Client: The target is a molybdenum cofactor carrier from Bacteroidales: MMKIISGGQTGADQGGLDFALKHGWPCGGWCPPARQCETGRIPGRYPVREVEAGDYNERTRRNIQDADATLVITQHGFMEEGTALTLAWCEKYSRPSFHFDISQPGLIPPQDLADLSDWLKSNRINVLNVAGNRESNSPGIQACTLTLLERLFFPLVGDE

The starting design is an 81-residue minibinder: GLKSAVKAQIKVVKKYAGDPELTKKSLKVVRSEIIKKIKKLGPKNSKQLQKHLKALEKFIKKDGRNAKKAVAYLKKLLAQL

Predicted starting complex, target first:
């Protein structure tokens, strides 16, 4: 099974970890010292490890380098500075990245999903870093990230 | 969208101006977003974006490690979008 890692931030980061925990996938990643996130402390259920020193930048760098590829999630065409930095660092460290914008809640165009699926297959990913906007900057993105990953990895083949 | 990605990369290039490689890679992020938008619009509906792409590729090759020039370039691009 693929391992999901993230920085443990609200929004896309925790959405990726929520998917892995819900479906019994291996998960982890690096988080800032003191398990810092925008709501205070990253909840204990998320098995992320603190970097020994540094900040959000150090944990972002480590997660990019520890993964085979990074999936970067935004919502409604908005890209926050931290998300933009993640994309630039993926380029800097020669790690594959894919930017997926969730344009409409609850509606993921089949071609956009197919493009992401093709990207995953062509990169033969064993460890996927999930990054993107925080929940406060993109309300609902945490739940939407979980739904996106479910549609990607568990397509509706069980409708009988 | 593309405008938001350009705005965000301007902030990154300003904040990390001491890293010429990050400056160049931030410009490549903008390039990737332009390419993605060209793909969505198709060749007939993206002629201006194709011109922007060619100009950006030339800028990256010549000045892509210069943070001050990159910020100025991206601000000019943003105004034309």
């Amino acid at each position: 099974m693929m391992k999901i890692i993230s920085g443990g931030q609200t929004g896309a980061d925790q959405g990726g970890l929520d998917f892995a925990l819900k479906h019994g996938w291996p998960c982890g990643g690096w988080c800032p010292p003191a398990r810092q996130c925008e709501t205070g402390r990253i909840p204990g259920r998320y098995p992320v490890r603190e970097v020994e020193a540094g900040d959000y930048n150090e944990r972002t760098r480590r997660n990019i380098q520890d993964a085979d590829a990074t999936l970067v999630i935004t919502q409604h065409g908005f890209m926050e500075e931290g998300t933009a930095l993640t994309l630039a660092w993926c380029e800097k460290y020669s790690r594959p990245s894919f930017h997926f914008d969730i344009s409409q809640p609850g509606l993921i165009p089949p071609q956009d999903l197919a493009d992401l699926s093709d990207w995953l297959k062509s990169n033969r990913i064993n460890v996927l870093n999930v990054a993107g906007n925080r929940e406060s900057n993109s309300p609902g993105i945490q739940a939407c990230t979980l739904t996106l990953l479910e549609r990607l990895f568990f397509p509706l083949v069980g409708d009988e | 969208g593309l405008k938001s990605a350009v705005k965000a990369q301007i902030k990154v290039v300003k904040k990390y101006a001491g890293d010429p490689e990050l400056t160049k890679k931030s410009l490549k992020v903008v390039r990737s977003e332009i390419i993605k938008k060209i793909k969505k619009l198709g060749p007939k509906n993206s002629k201006q974006l194709q011109k922007h792409l060619k100009a950006l590729e030339k800028f990256i090759k010549k000045d892509g490690r210069n943070a001050k020039k990159a910020v100025a370039y991206l601000k000019k691009l943003l105004a034309q979008l």

Where do they meet?

Consultant: The binder's first two helices lie against the target's Gly77 to Glu80 loop, the following helix through Lys92, and His99 on a strand. All structures and effects here come from computational prediction, so real binding may differ.

Client: Binder Val29, in helix 2, rests against target Leu87 and Ala88. What does p.Val29Tyr do?

Consultant: It scores far below the starting design. No reliable pose emerges, probably because the ring cannot fit where valine does.

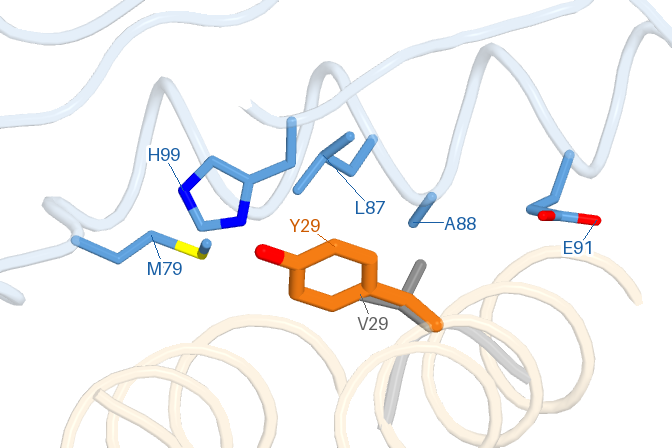
p.Val29Tyr overlaid on the earlier pose, with the old side chain gray, the new one orange and target residues, including Leu87 and Ala88, blue. Throughout, dashed lines are the polar contacts of just the one model drawn; only those that persist from model to model count as bonds in the text.

Client: Binder Thr23, also in helix 2, has no consistent target contact. What about p.Thr23Val?

Consultant: It is predicted to be beneficial and is carried forward. Valine has no consistent contact either, but binder Leu22 now meets target Lys92. Replacing a hydroxyl with a methyl may help the helix settle.

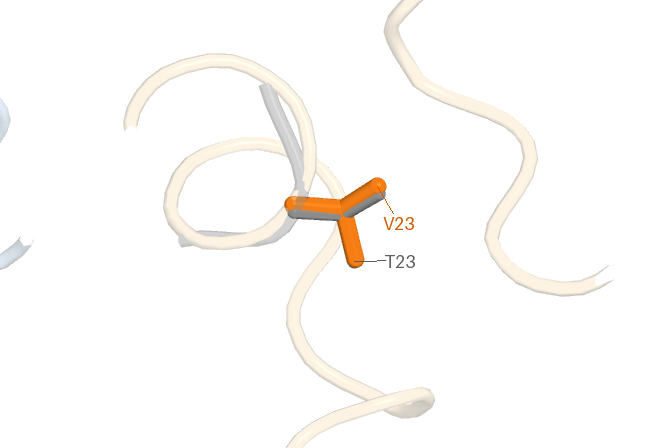
p.Thr23Val, with no target residue close enough to show.

Client: That Leu22 touches target Ala88, Trp89 and Lys92. How does p.Leu22Val fare?

Consultant: It ranks much lower than the best design so far. Valine only grazes target Trp89 and Lys92, although binder Lys25 gains contact with target Ala88. The patch seems to need leucine's reach.

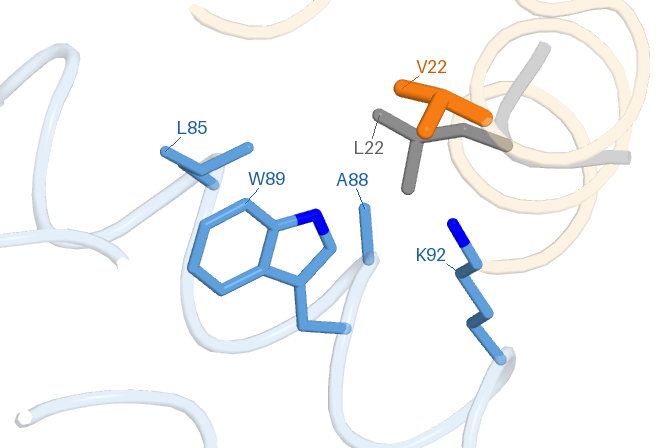
p.Leu22Val beside target Leu85, Ala88, Trp89 and Lys92.

Client: And p.Glu33Tyr, replacing a helix 2 glutamate that hydrogen-bonds to target His99?

Consultant: That mutant badly underperforms in silico and cannot be placed with confidence. Losing the hydrogen bond or adding bulk could be responsible.

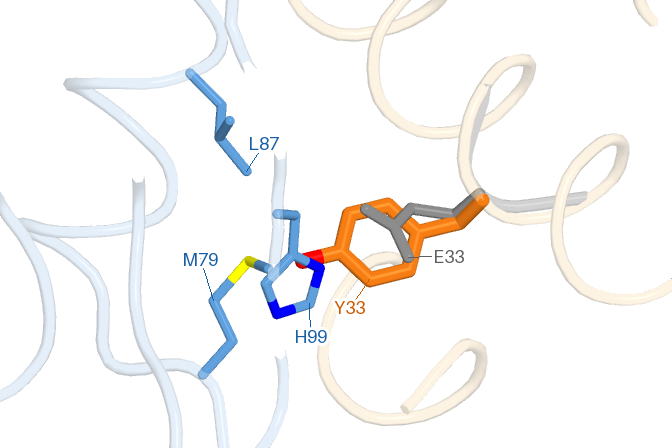
p.Glu33Tyr overlaid on the earlier pose, near target Met79, Leu87 and His99.

Client: In helix 1, binder Ser4 hydrogen-bonds to the backbone of target Met79. What happens with p.Ser4Met?

Consultant: It is predicted to be strongly deleterious. Methionine touches target Gly77, Phe78, Met79, His99 and Asp101, but binder Gly1, Ala5 and Leu22 lose their respective contacts with target Gly77, Met79 and Trp89. The longer side chain may lever the binder out of position.

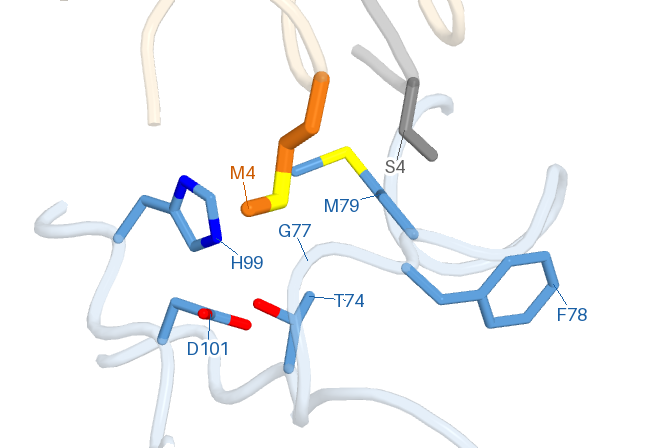
p.Ser4Met among target Gly77, Phe78, Met79, His99 and Asp101.

Client: Binder Glu21, early in helix 2, lies against target Lys92. What of p.Glu21His?

Consultant: It ranks far lower. Histidine keeps no regular target contact, suggesting that a negative side chain better suits the neighbouring positive charge.

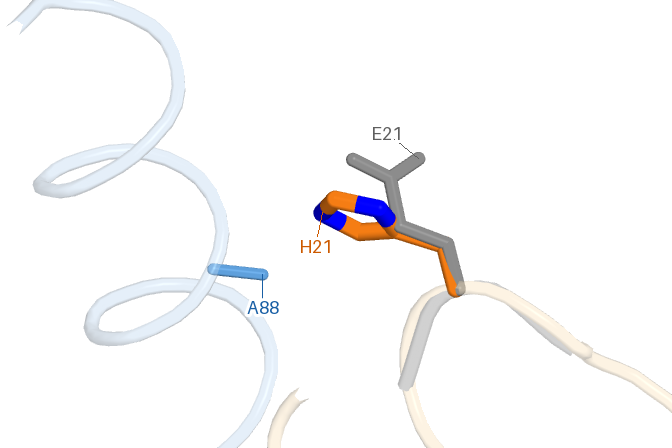
p.Glu21His near target Ala88, with the old binder overlaid on the new pose.

Client: Binder Lys7, in helix 1, has no persistent target contact. How does p.Lys7Arg compare?

Consultant: It outperforms the best design so far in silico and is kept alongside p.Thr23Val. Arginine also lacks a persistent partner, so contacts do not explain the gain.

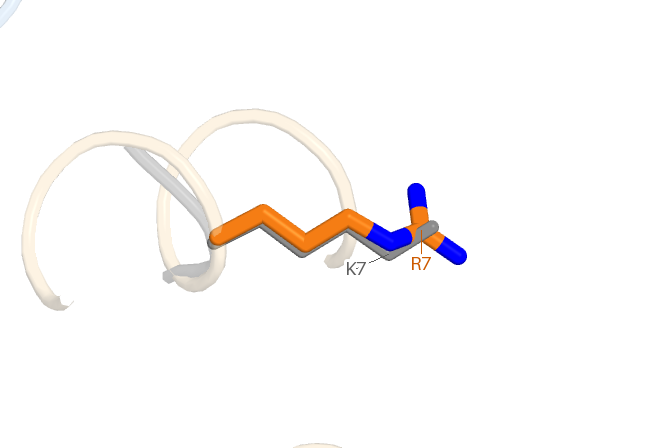
p.Lys7Arg, with no target residue near enough to draw.

Client: What does p.Val29Trp do at the contact with target Leu87 and Ala88?

Consultant: It scores far below the best design so far, with no dependable pose. Like tyrosine, tryptophan probably overfills the space.

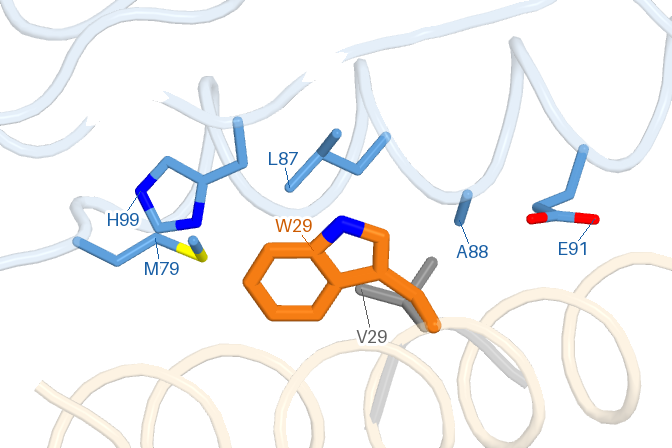
p.Val29Trp overlaid on the earlier pose, near target Leu87, Ala88 and Glu91.

Client: Binder Ala5, in helix 1, sits against target Met79. What about p.Ala5Trp?

Consultant: The prediction is strongly deleterious, and the complex becomes uncertain. A double ring replacing a methyl may keep the helix from approaching the target loop.

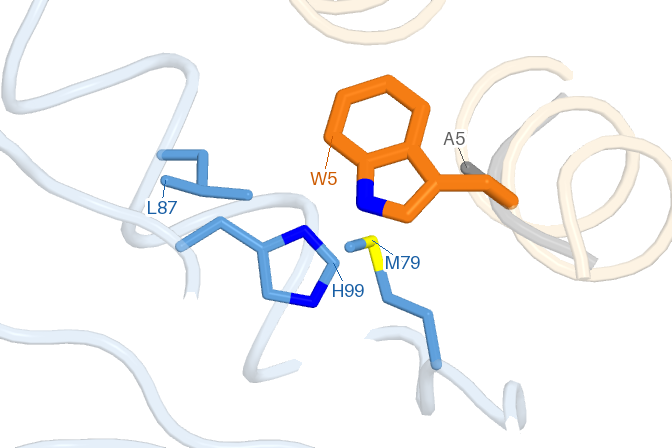
p.Ala5Trp overlaid on the earlier pose, near target Met79, Leu87 and His99.

Client: And p.Leu22Tyr, where leucine meets target Ala88, Trp89 and Lys92?

Consultant: It ranks much lower and has no trustworthy placement. Valine seems too short here, while tyrosine may be too large or rigid.

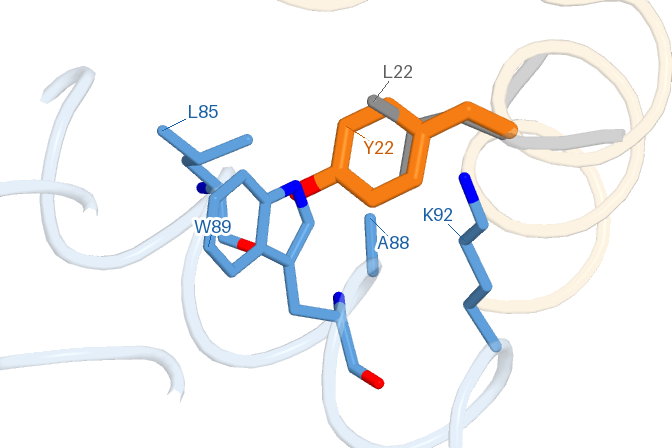
p.Leu22Tyr overlaid on the earlier pose, beside target Leu85, Ala88, Trp89 and Lys92.

Client: Binder Ser26, in helix 2, just brushes target Ala88. How does p.Ser26Asn do?

Consultant: It underperforms severely in silico, leaving the pose unresolved. The light contact may conceal a gap too narrow for an amide.

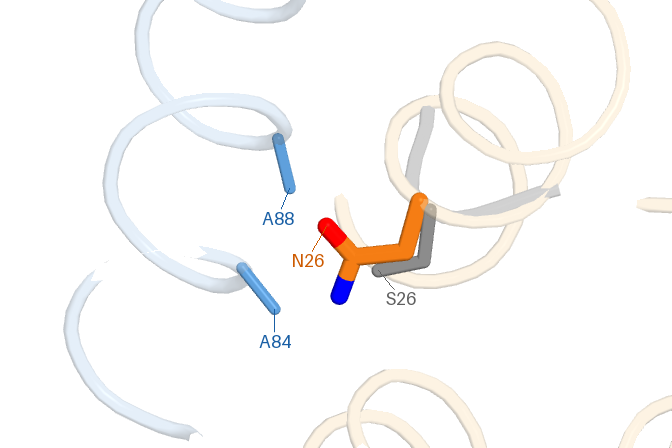
p.Ser26Asn overlaid on the earlier pose, near target Ala84 and Ala88.

Client: What about p.Val29Pro, opposite target Leu87 and Ala88?

Consultant: This mutant ranks far lower, without a credible pose. Proline lacks the backbone hydrogen-bond donor a helix needs, so it probably distorts helix 2.

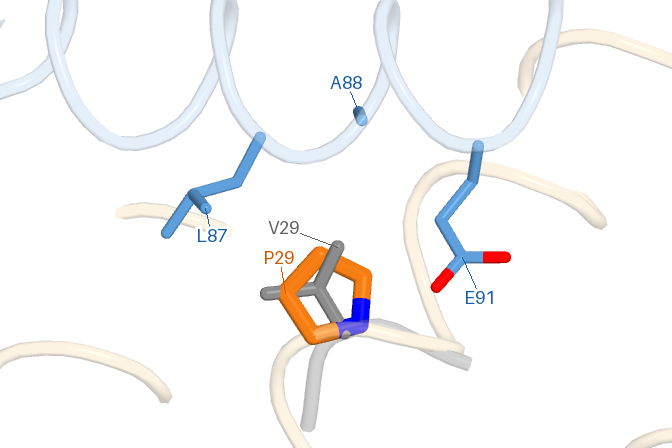
p.Val29Pro overlaid on the earlier pose, near target Leu87, Ala88 and Glu91.

Client: Binder Glu33 now both rests on and hydrogen-bonds to target His99. What does p.Glu33Arg do?

Consultant: It is predicted to be highly deleterious, and no clear arrangement emerges. Arginine and tyrosine both add bulk and remove the carboxylate, so size or the lost acid may explain both results.

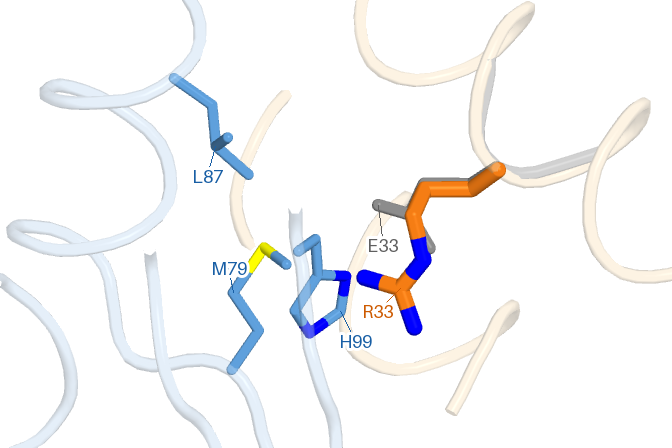
p.Glu33Arg overlaid on the earlier pose, near target Met79, Leu87 and His99.

Client: Binder Asp19, in the loop between these helices, forms a salt bridge with target Lys92. And p.Asp19Trp?

Consultant: It scores far below the best design so far and cannot be positioned reliably. Tryptophan cannot supply the charge pair and may also disturb the turn.

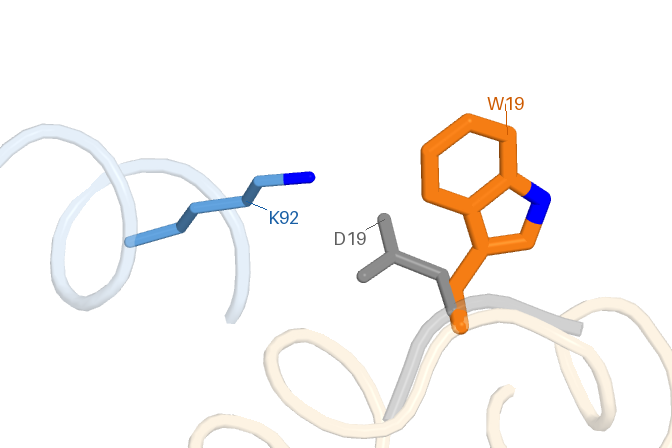
p.Asp19Trp overlaid on the earlier pose, beside target Lys92.

Client: Binder Lys25, in helix 2, leans on target Glu91 and Lys92. What happens with p.Lys25Gly?

Consultant: It ranks much higher and joins the retained substitutions. Glycine only skims target Ala88 and Glu91, but binder Leu22 now reaches target Leu85, and binder Lys28 meets target Glu91. Removing a long, positive side chain beside target Lys92 may let the helix sit closer, outweighing glycine's usual cost to helix stability.

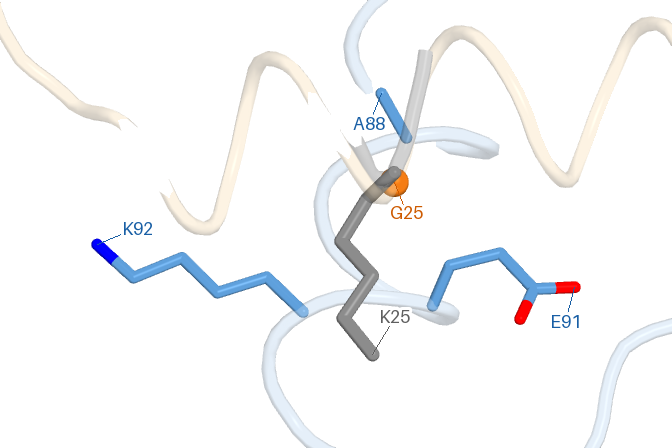
p.Lys25Gly beside target Ala88, Glu91 and Lys92.

Client: Further along helix 2, binder Lys36 hydrogen-bonds to the backbone of target His99. What of p.Lys36Glu?

Consultant: It is predicted to be neutral and is not kept. Glutamate has no lasting target contact, suggesting that this hydrogen bond contributes little.

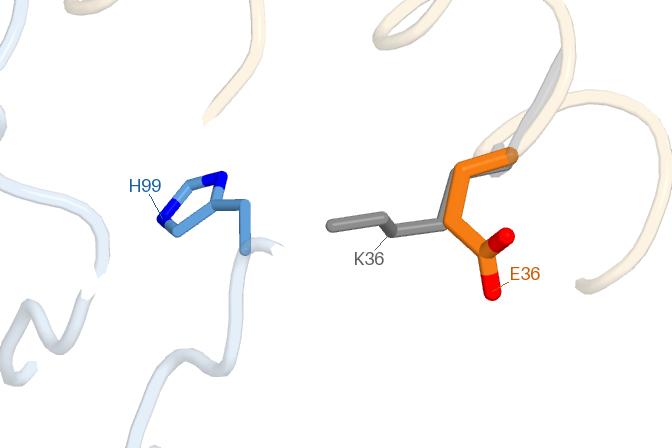
p.Lys36Glu near target His99.

Client: How does p.Ala5Leu affect the spot where alanine touches target Met79?

Consultant: It ranks about level, so alanine stays. Leucine touches the same methionine, and can perhaps adapt to the space in a way tryptophan cannot.

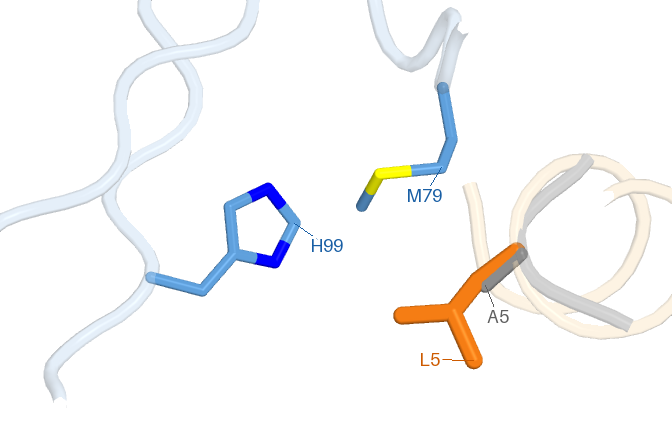
p.Ala5Leu beside target Met79 and His99.

Client: Binder Gly1, just before helix 1, shares a backbone hydrogen bond with target Gly77. What about p.Gly1Val?

Consultant: It scores about the same and is not adopted. Valine lies against target Gly77 and Asp101, possibly trading the hydrogen bond for packing of similar worth.

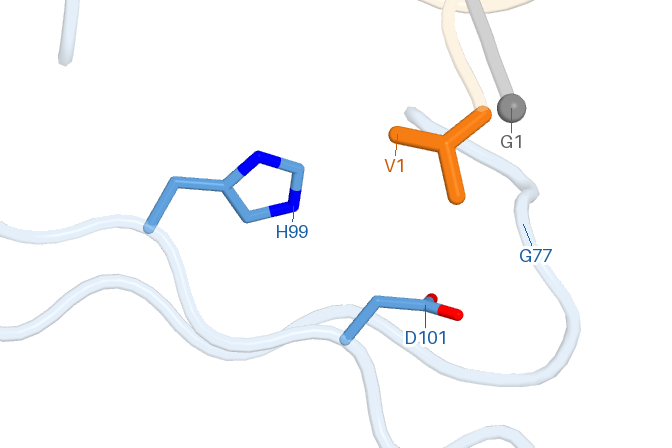
p.Gly1Val near target Gly77, His99 and Asp101.

Client: Which design is best overall?

Consultant: The p.Lys7Arg/p.Thr23Val/p.Lys25Gly mutant, which ranks far above the start and has a confidently predicted interface: GLKSAVRAQIKVVKKYAGDPELVKGSLKVVRSEIIKKIKKLGPKNSKQLQKHLKALEKFIKKDGRNAKKAVAYLKKLLAQL

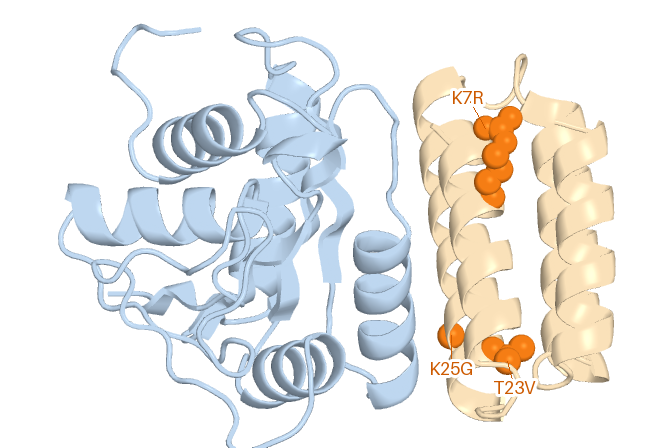
The final complex, with the target pale blue, the binder pale orange and the substituted positions as orange spheres.

Client: What does this target want from a binder?

Consultant: The predictions favor closely fitted nonpolar side chains bordered by polar partners. On helix 2, that means Leu22 against target Leu85, Ala88, Trp89 and Lys92, and Val29 against target Leu87, with small Gly25 and Ser26 between them. They also favor acidic binder residues: Asp19 and Glu21 by target Lys92, and Glu33 at target His99. Binder Arg7 and Val23 appear to help indirectly.

On helix 1, they favor Ser4 bonding to the backbone of target Met79, with alanine or leucine at binder position 5. The modelled interface also has binder Gln9, Val12 and Tyr16 over target Ala84 and Leu85, and binder Lys15 paired with target Glu81, though no mutant tests these.

They argue against aromatic rings at binder positions 5, 19, 22, 29 and 33, proline at 29, shortening Leu22, and enlarging Ser4 or Ser26. Extra contacts from one side chain seem to matter less than letting both helices lie close to the target.